Biochemist: What are the two proteins, and how does the starting design sit?

The target is a resolvase HTH domain-containing protein from Lactobacillaceae, possibly just one domain of it: MPVISNNMAKAIKRQRGELNLKVSDLAEQTNLSRFTLYRVLNGTGEYVTDKTYNALNEWLYQKL

The binder is a nanobody, numbered sequentially along its chain: EVQLVESGGGLVQPGGSLRLSCAASGFTFRYNHMSWVRQAPGKGLEWVATIISSGSRTDYVDSVKGRFTISRDNAKKSLYLQMNSLRAEDTAVYYCAKWYYGRLKFDSRGQGTLVTVSS

In silico complex, binder last:
């Protein structure tokens, strides 16, 4: 199972703040549960499914 | 340890074509967005193109759109850059790189591959 590194978690938190998203907005955009997102946002080194990892990693990518 | 090995560079005339390859190891390639960056003599690094981990989205710097095509093969852990209609300003050392959250980081790279476009 892939891990959400500290650097990845920081990037998720920063981008959510920059976009002024509630956790519920992020859940909608990633098609993930709020429970999963709170675990990722509040934890360190969280192991997640491939689905969760890919959803968050693709959400972090923004068109330049 | 992360290793990225670029190849396929060379000397070509304006209007010519080259195909660059990058062999990746030491990380889970299919989880990572991948980029090509280049460095012209005496200049800083310039982002060229990015392909997301699934391969379904690509982005290019405007100066190469329509001429360059980024692609990947996740089974072979390989990244490619097809360069057509090459111009003198494309002369650079080309590096493949892992995309890193909000910035391209050059913390794991190979030696690069030199592309020289000259008459």
């Amino acid at each position: 199972m892939p891990v959400i590194s500290n650097n990845m978690a920081k990037a998720i938190k920063r981008q959510r703040g920059e976009l002024n998203l509630k956790v519920s907005d992020l859940a909608e955009q990633t098609n993930l549960s709020r429970f999963t997102l709170y675990r990722v946002l509040n934890g360190t080194g969280e192991y997640v499914t491939d689905k969760t990892y890919n959803a968050l990693n693709e959400w972090l990518y923004q068109k330049l | 340890e992360v290793q990225l090995v670029e190849s396929g560079g060379g000397l070509v005339q304006p209007g010519g074509s080259l195909r660059l390859s990058c062999a990746a190891s030491g990380f889970t390639f299919r989880y990572n967005h991948m980029s090509w960056v280049r460095q012209a003599p005496g200049k800083g690094l310039e982002w060229v193109a990015t392909i997301i981990s699934s391969g379904s989205r690509t982005d290019y710097v405007d100066s190469v759109k329509g001429r360059f095509t980024i692609s990947r093969d996740n089974a072979k852990k390989s990244l490619y850059l097809q360069m057509n209609s090459l111009r003198a300003e494309d002369t650079a050392v080309y590096y493949c790189a892992k995309w890193y959250y909000g910035r391209l980081k050059f913390d794991s790279r190979g030696q690069g591959t030199l592309v020289t476009v000259s008459s």

Structural biologist: Every structure and binding outcome here comes from computation rather than experiment. The nanobody's H33, T50, I52, R57, D59 and W99 gather around Y61, in the target's C-terminal loop, while framework W47 rests against target L64. In CDR1, Y31 meets target P2, D50, Y53 and N57. In CDR3, Y101 lies against a helical patch.

Biochemist: What does Y101F do in the first round?

Structural biologist: The modelled interaction gets stronger, so the mutation is kept. Tyrosine touches target N7, M8, A11 and L60, whereas phenylalanine keeps only N7 and M8. Nearby, binder W99 trades target L60 for L64. Removing the hydroxyl may spare a polar group an awkward place on a partly hydrophobic surface.

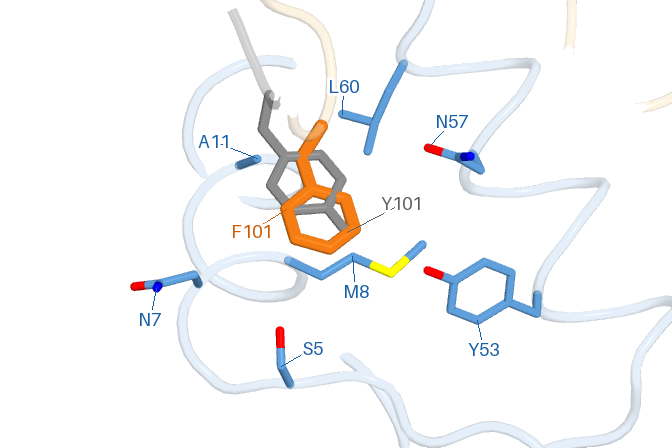
Y101F near target N7, M8, A11 and L60, with the old side chain gray, the new one orange and target residues blue. Here and below, any dashes link polar atoms that lie close in one sampled model; the description keeps to bonds found in a majority of the models.

Biochemist: With F101 in place, what about Y31H?

Structural biologist: It is predicted to be harmless but no help, so Y31 stays. Histidine preserves the packing against target P2 and Y53 and the backbone hydrogen bond to N57. It loses the hydrogen bond to target D50, which suggests that bond adds little.

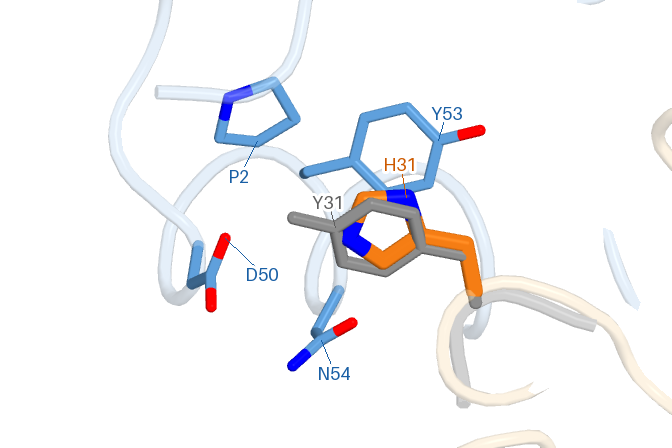
Y31H beside target P2, D50, Y53 and N54.

Biochemist: And W99S, in CDR3?

Structural biologist: That is expected to hurt badly. Tryptophan spans target Y61 and L64, while serine makes no lasting contact. Binder F101 picks up target L60, but that apparently cannot replace a broad ring lying against two hydrophobic side chains.

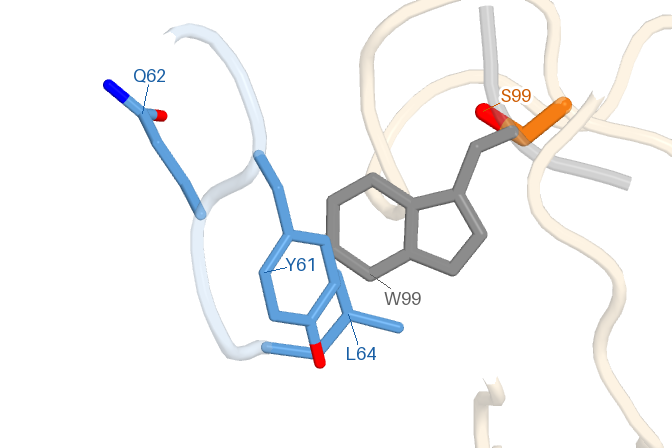
W99S with target Y61, Q62 and L64.

Biochemist: How does G102D fare in the same loop?

Structural biologist: It comes out behind in the prediction. Glycine just grazes target L60, and aspartate finds no steady partner. Binder F101 gains target A11 and L60, but W47 loses target L64, Y100 loses its hydrogen bond to target N7, and framework K65 is no longer near the like-charged target K63. Glycine may permit a loop shape that aspartate disturbs.

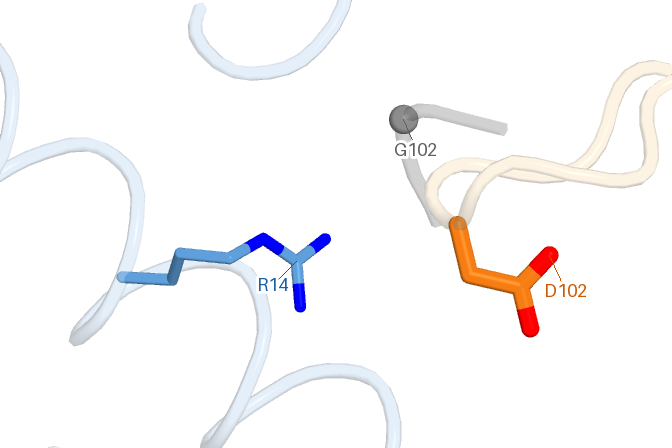
G102D near target R14, with the old binder laid onto the new pose.

Biochemist: What happens with S54R, in CDR2?

Structural biologist: This variant is predicted to bind more tightly and becomes the best design so far. Serine's hydrogen bond to E58, on a target helix, gives way to a salt bridge. Pairing opposite charges plausibly outweighs the loss of binder Y100's hydrogen bond to target N7.

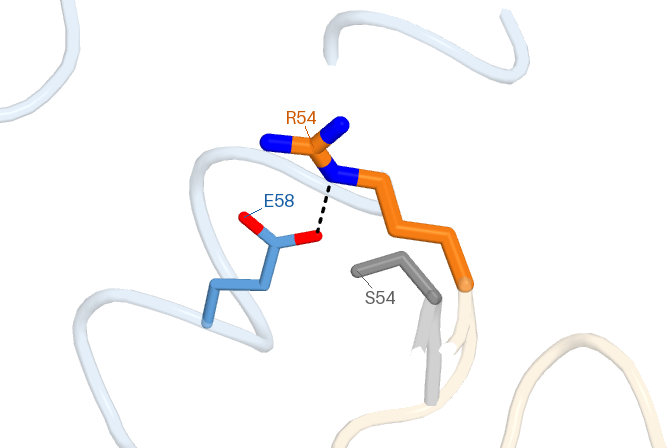
S54R beside target E58.

Biochemist: On the design carrying F101 and R54, what does D59F do?

Structural biologist: The modelled interaction gets far weaker. This CDR2 aspartate hydrogen-bonds to target Y61 and lies against both Y61 and K63. With phenylalanine, the binder cannot be placed reliably, so its contacts are unknown. A bulky ring could neither supply that bond nor complement the lysine's charge.

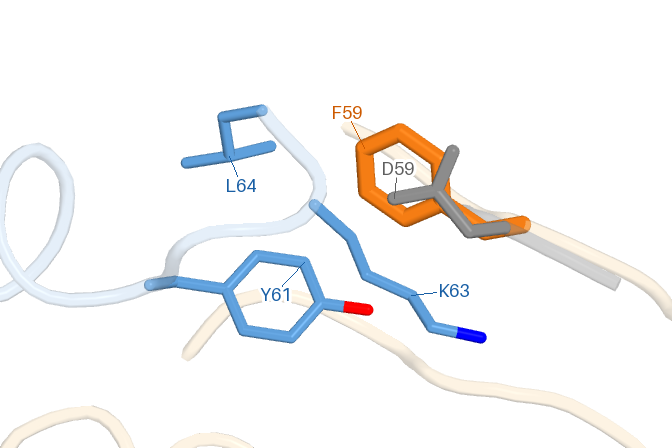
D59F with target Y61, K63 and L64.

Biochemist: How about Y31D, in CDR1?

Structural biologist: It is predicted to be very harmful. Tyrosine rests against target P2, D50 and Y53, while the aspartate variant has no trustworthy binding arrangement. Since histidine is tolerated, the likely trouble is losing a ring, bringing a negative charge near target D50, or both.

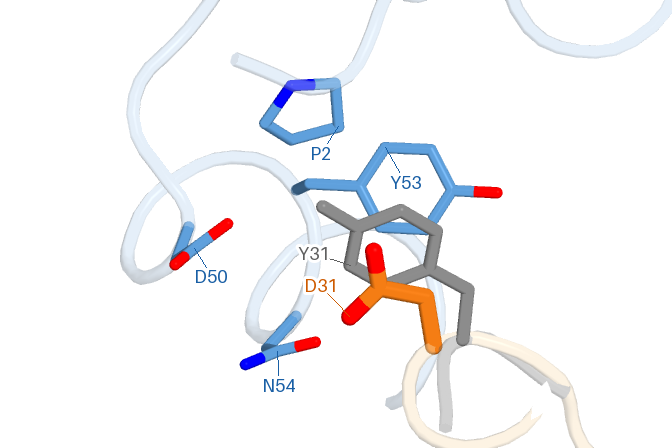
Y31D near target P2, D50, Y53 and N54.

Biochemist: And F101Y in this background?

Structural biologist: The design is predicted to bind more weakly, so F101 stays. Tyrosine regains target A11 and L60 alongside N7 and M8. This agrees with the first round: touching more residues need not mean a better fit.

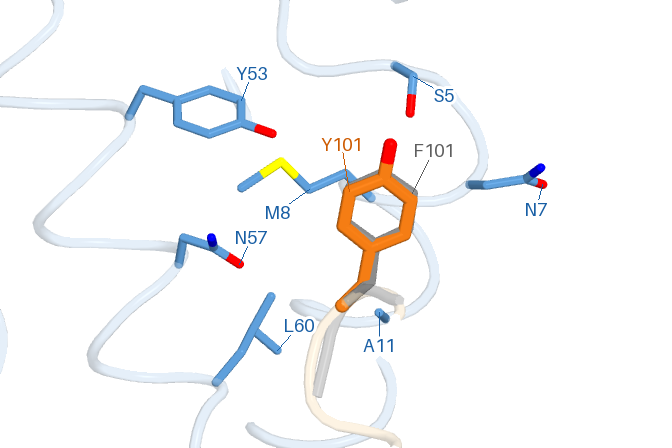
F101Y among target N7, M8, A11 and L60.

Biochemist: What comes of I52T, in CDR2?

Structural biologist: It is expected to hurt. Isoleucine bridges target E58 and Y61, but the smaller, more polar threonine reaches only Y61. Binder R54 also loses its salt bridge to E58, so isoleucine may help hold that pair in position.

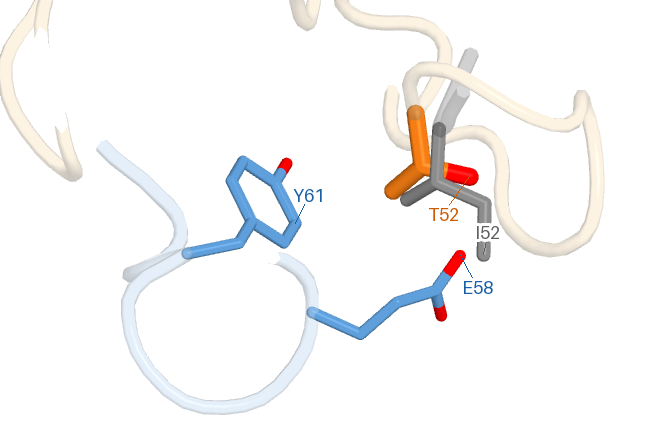
I52T beside target E58 and Y61.

Biochemist: Next door, what does S53A do?

Structural biologist: It comes out ahead in the prediction and joins F101 and R54 in the best design so far. Serine brushes target N54 and E58, and alanine brushes only N54. Such faint contacts do not explain the gain.

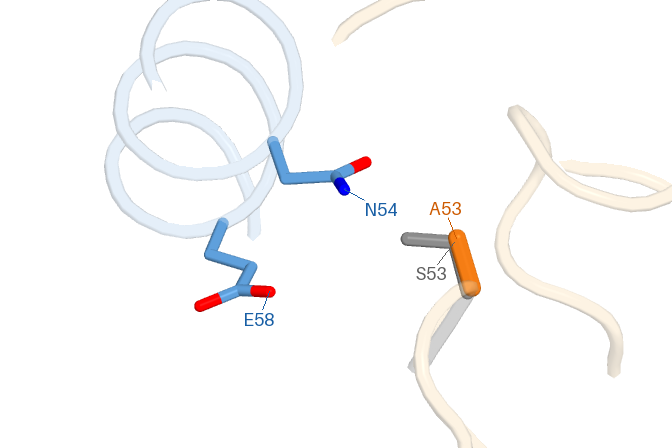
S53A near target N54 and E58.

Biochemist: From there, how does R57Y fare in CDR2?

Structural biologist: It falls far behind in the prediction. Arginine lies against target Y61, which tyrosine hardly reaches. Binder W47 also loses target K63 and L64, and R54 loses its packing against target E58. Perhaps the flexible arginine fits where a rigid ring shifts the wider interface.

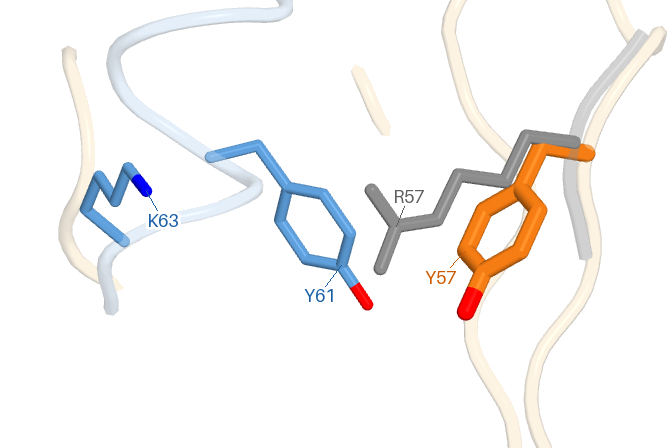
R57Y with target Y61 and K63.

Biochemist: What about W99D?

Structural biologist: That variant is predicted to bind much more weakly. Aspartate gives up the packing against target Y61 and L64 for a hydrogen bond to target N57. Binder G102 gains a backbone-to-backbone hydrogen bond with target Q62, and R103 a salt bridge with target E18. These polar links seem a poor exchange for the buried ring surface.

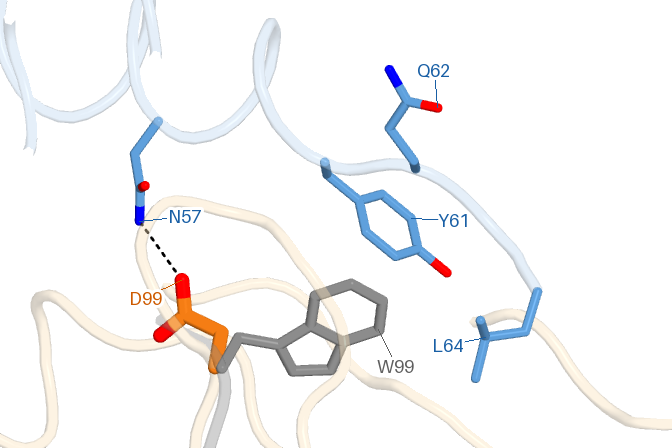
W99D among target N57, Y61, Q62 and L64.

Biochemist: And D59L?

Structural biologist: It is expected to hurt greatly. Aspartate's contacts with target Y61 and K63 give way to a complex too uncertain to interpret. Leucine is closer to aspartate in size than phenylalanine is, so the two results point to lost polarity or charge more than to bulk alone.

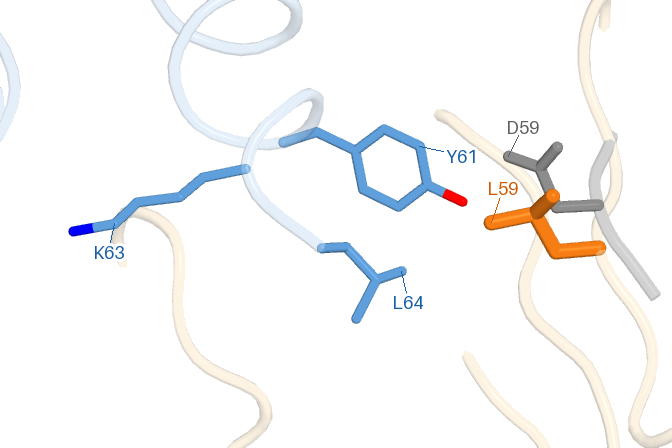
D59L beside target Y61, K63 and L64.

Biochemist: What does R54S do with A53 present?

Structural biologist: The modelled interaction becomes much weaker. Arginine now lies along target N54 and E58 as well as forming the salt bridge, whereas serine only skims E58. Both reach and positive charge probably matter here.

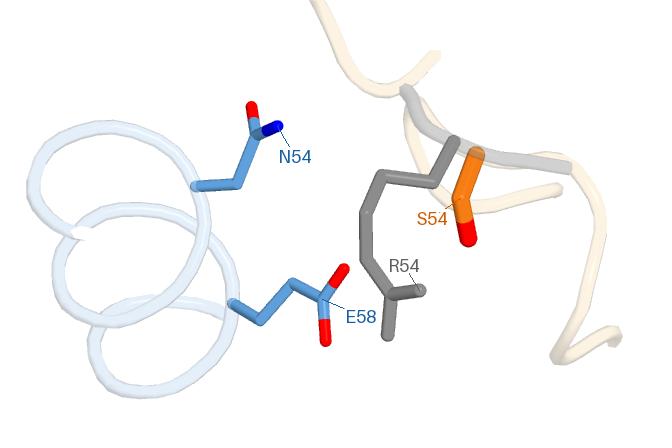
R54S with target N54 and E58.

Biochemist: How does W99S fare on the best design so far?

Structural biologist: Again it is predicted to be very harmful. Serine holds neither target Y61 nor L64, and although binder F101 gains target L60, W47 loses target K63. The CDR2 mutations do not appear to make tryptophan dispensable.

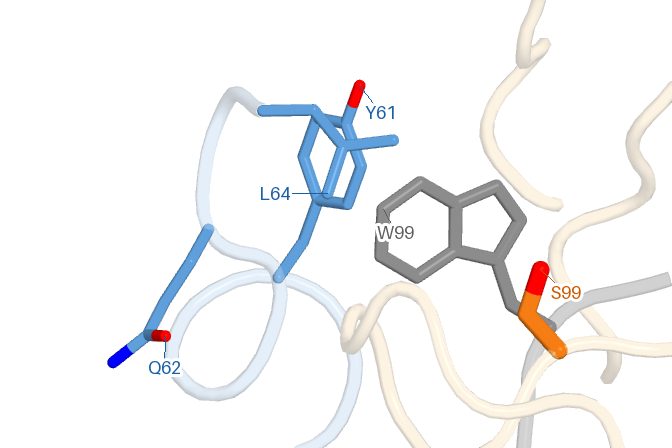
W99S near target Y61, Q62 and L64.

Biochemist: What happens with T50L, in CDR2?

Structural biologist: It comes out far behind in the prediction. Both side chains touch target Y61, but with leucine, binder W99 and L104 lose target L64, and W47 loses target K63. New contacts appear: a salt bridge from R30 to target D50, packing of W99 against target L60, and a hydrogen bond from Y100 to target N7. The larger side chain may nudge the target's tail out of place.

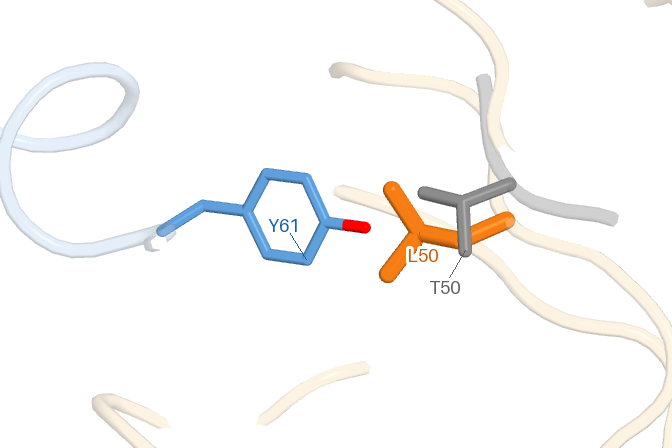
T50L beside target Y61.

Biochemist: And H33Q, in CDR1?

Structural biologist: The design is predicted to bind far more weakly. Histidine hydrogen-bonds to the backbone of target N57 and fits against N57, E58 and Y61. The glutamine variant has no dependable placement. Glutamine can also form hydrogen bonds, so the compact ring's shape may be what counts.

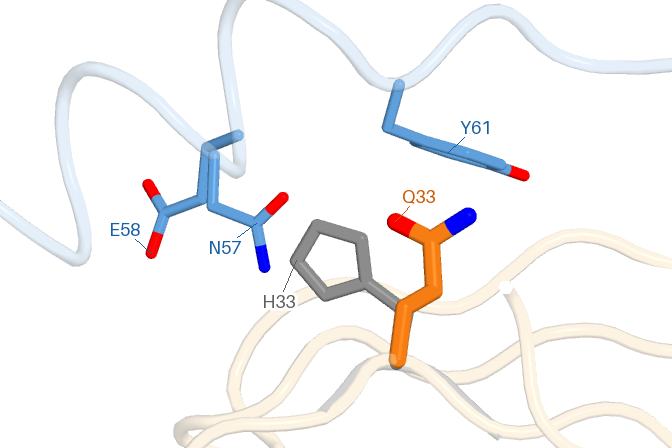
H33Q near target N57, E58 and Y61, with the variant laid onto the earlier design's pose.

Biochemist: Which design ranks highest overall?

Structural biologist: The one carrying S53A, S54R and Y101F. It has a confidently modelled interface and is predicted to bind far more tightly than the start.

Its sequence is: EVQLVESGGGLVQPGGSLRLSCAASGFTFRYNHMSWVRQAPGKGLEWVATIIARGSRTDYVDSVKGRFTISRDNAKKSLYLQMNSLRAEDTAVYYCAKWYFGRLKFDSRGQGTLVTVSS

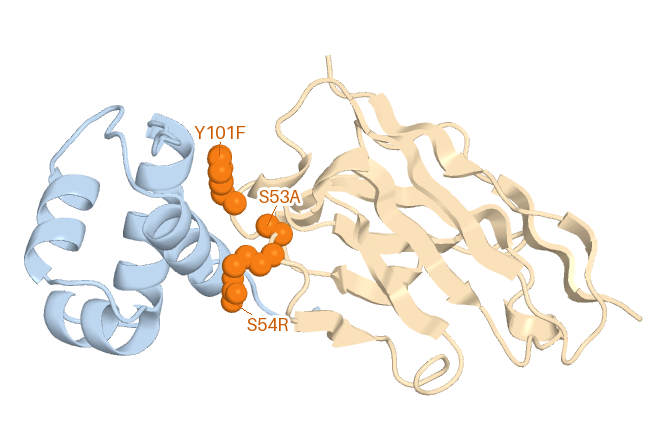
The final complex, with the target pale blue, the binder pale orange and the side chains changed by S53A, S54R and Y101F as orange spheres.

Biochemist: So what does this target want from a binder?

Structural biologist: The predictions favor a close fit around target Y61 and the tail through L64. On the binder, that means a large aromatic at W99, a small side chain at T50, a hydrophobic one at I52 and a long, flexible one at R57. H33 and D59 supply hydrogen bonds, while W47 and L104 add packing against the tail, though neither of those two is varied.

Along the target's helices, the predictions favor arginine at binder position 54 to pair with target E58, and phenylalanine over tyrosine at 101, against target N7 and M8. Position 31 appears to need a ring, with tyrosine or histidine serving. Alanine is preferred to serine at 53, for reasons the contacts leave open.

They argue against aspartate at binder positions 31, 99 or 102, serine at 54 or 99, and hydrophobic replacements at 59. They also disfavor glutamine at 33, leucine at 50, threonine at 52 and tyrosine at 57. Above all, they favor preserving the fit around target Y61 and L64, even when a mutation offers new contacts elsewhere.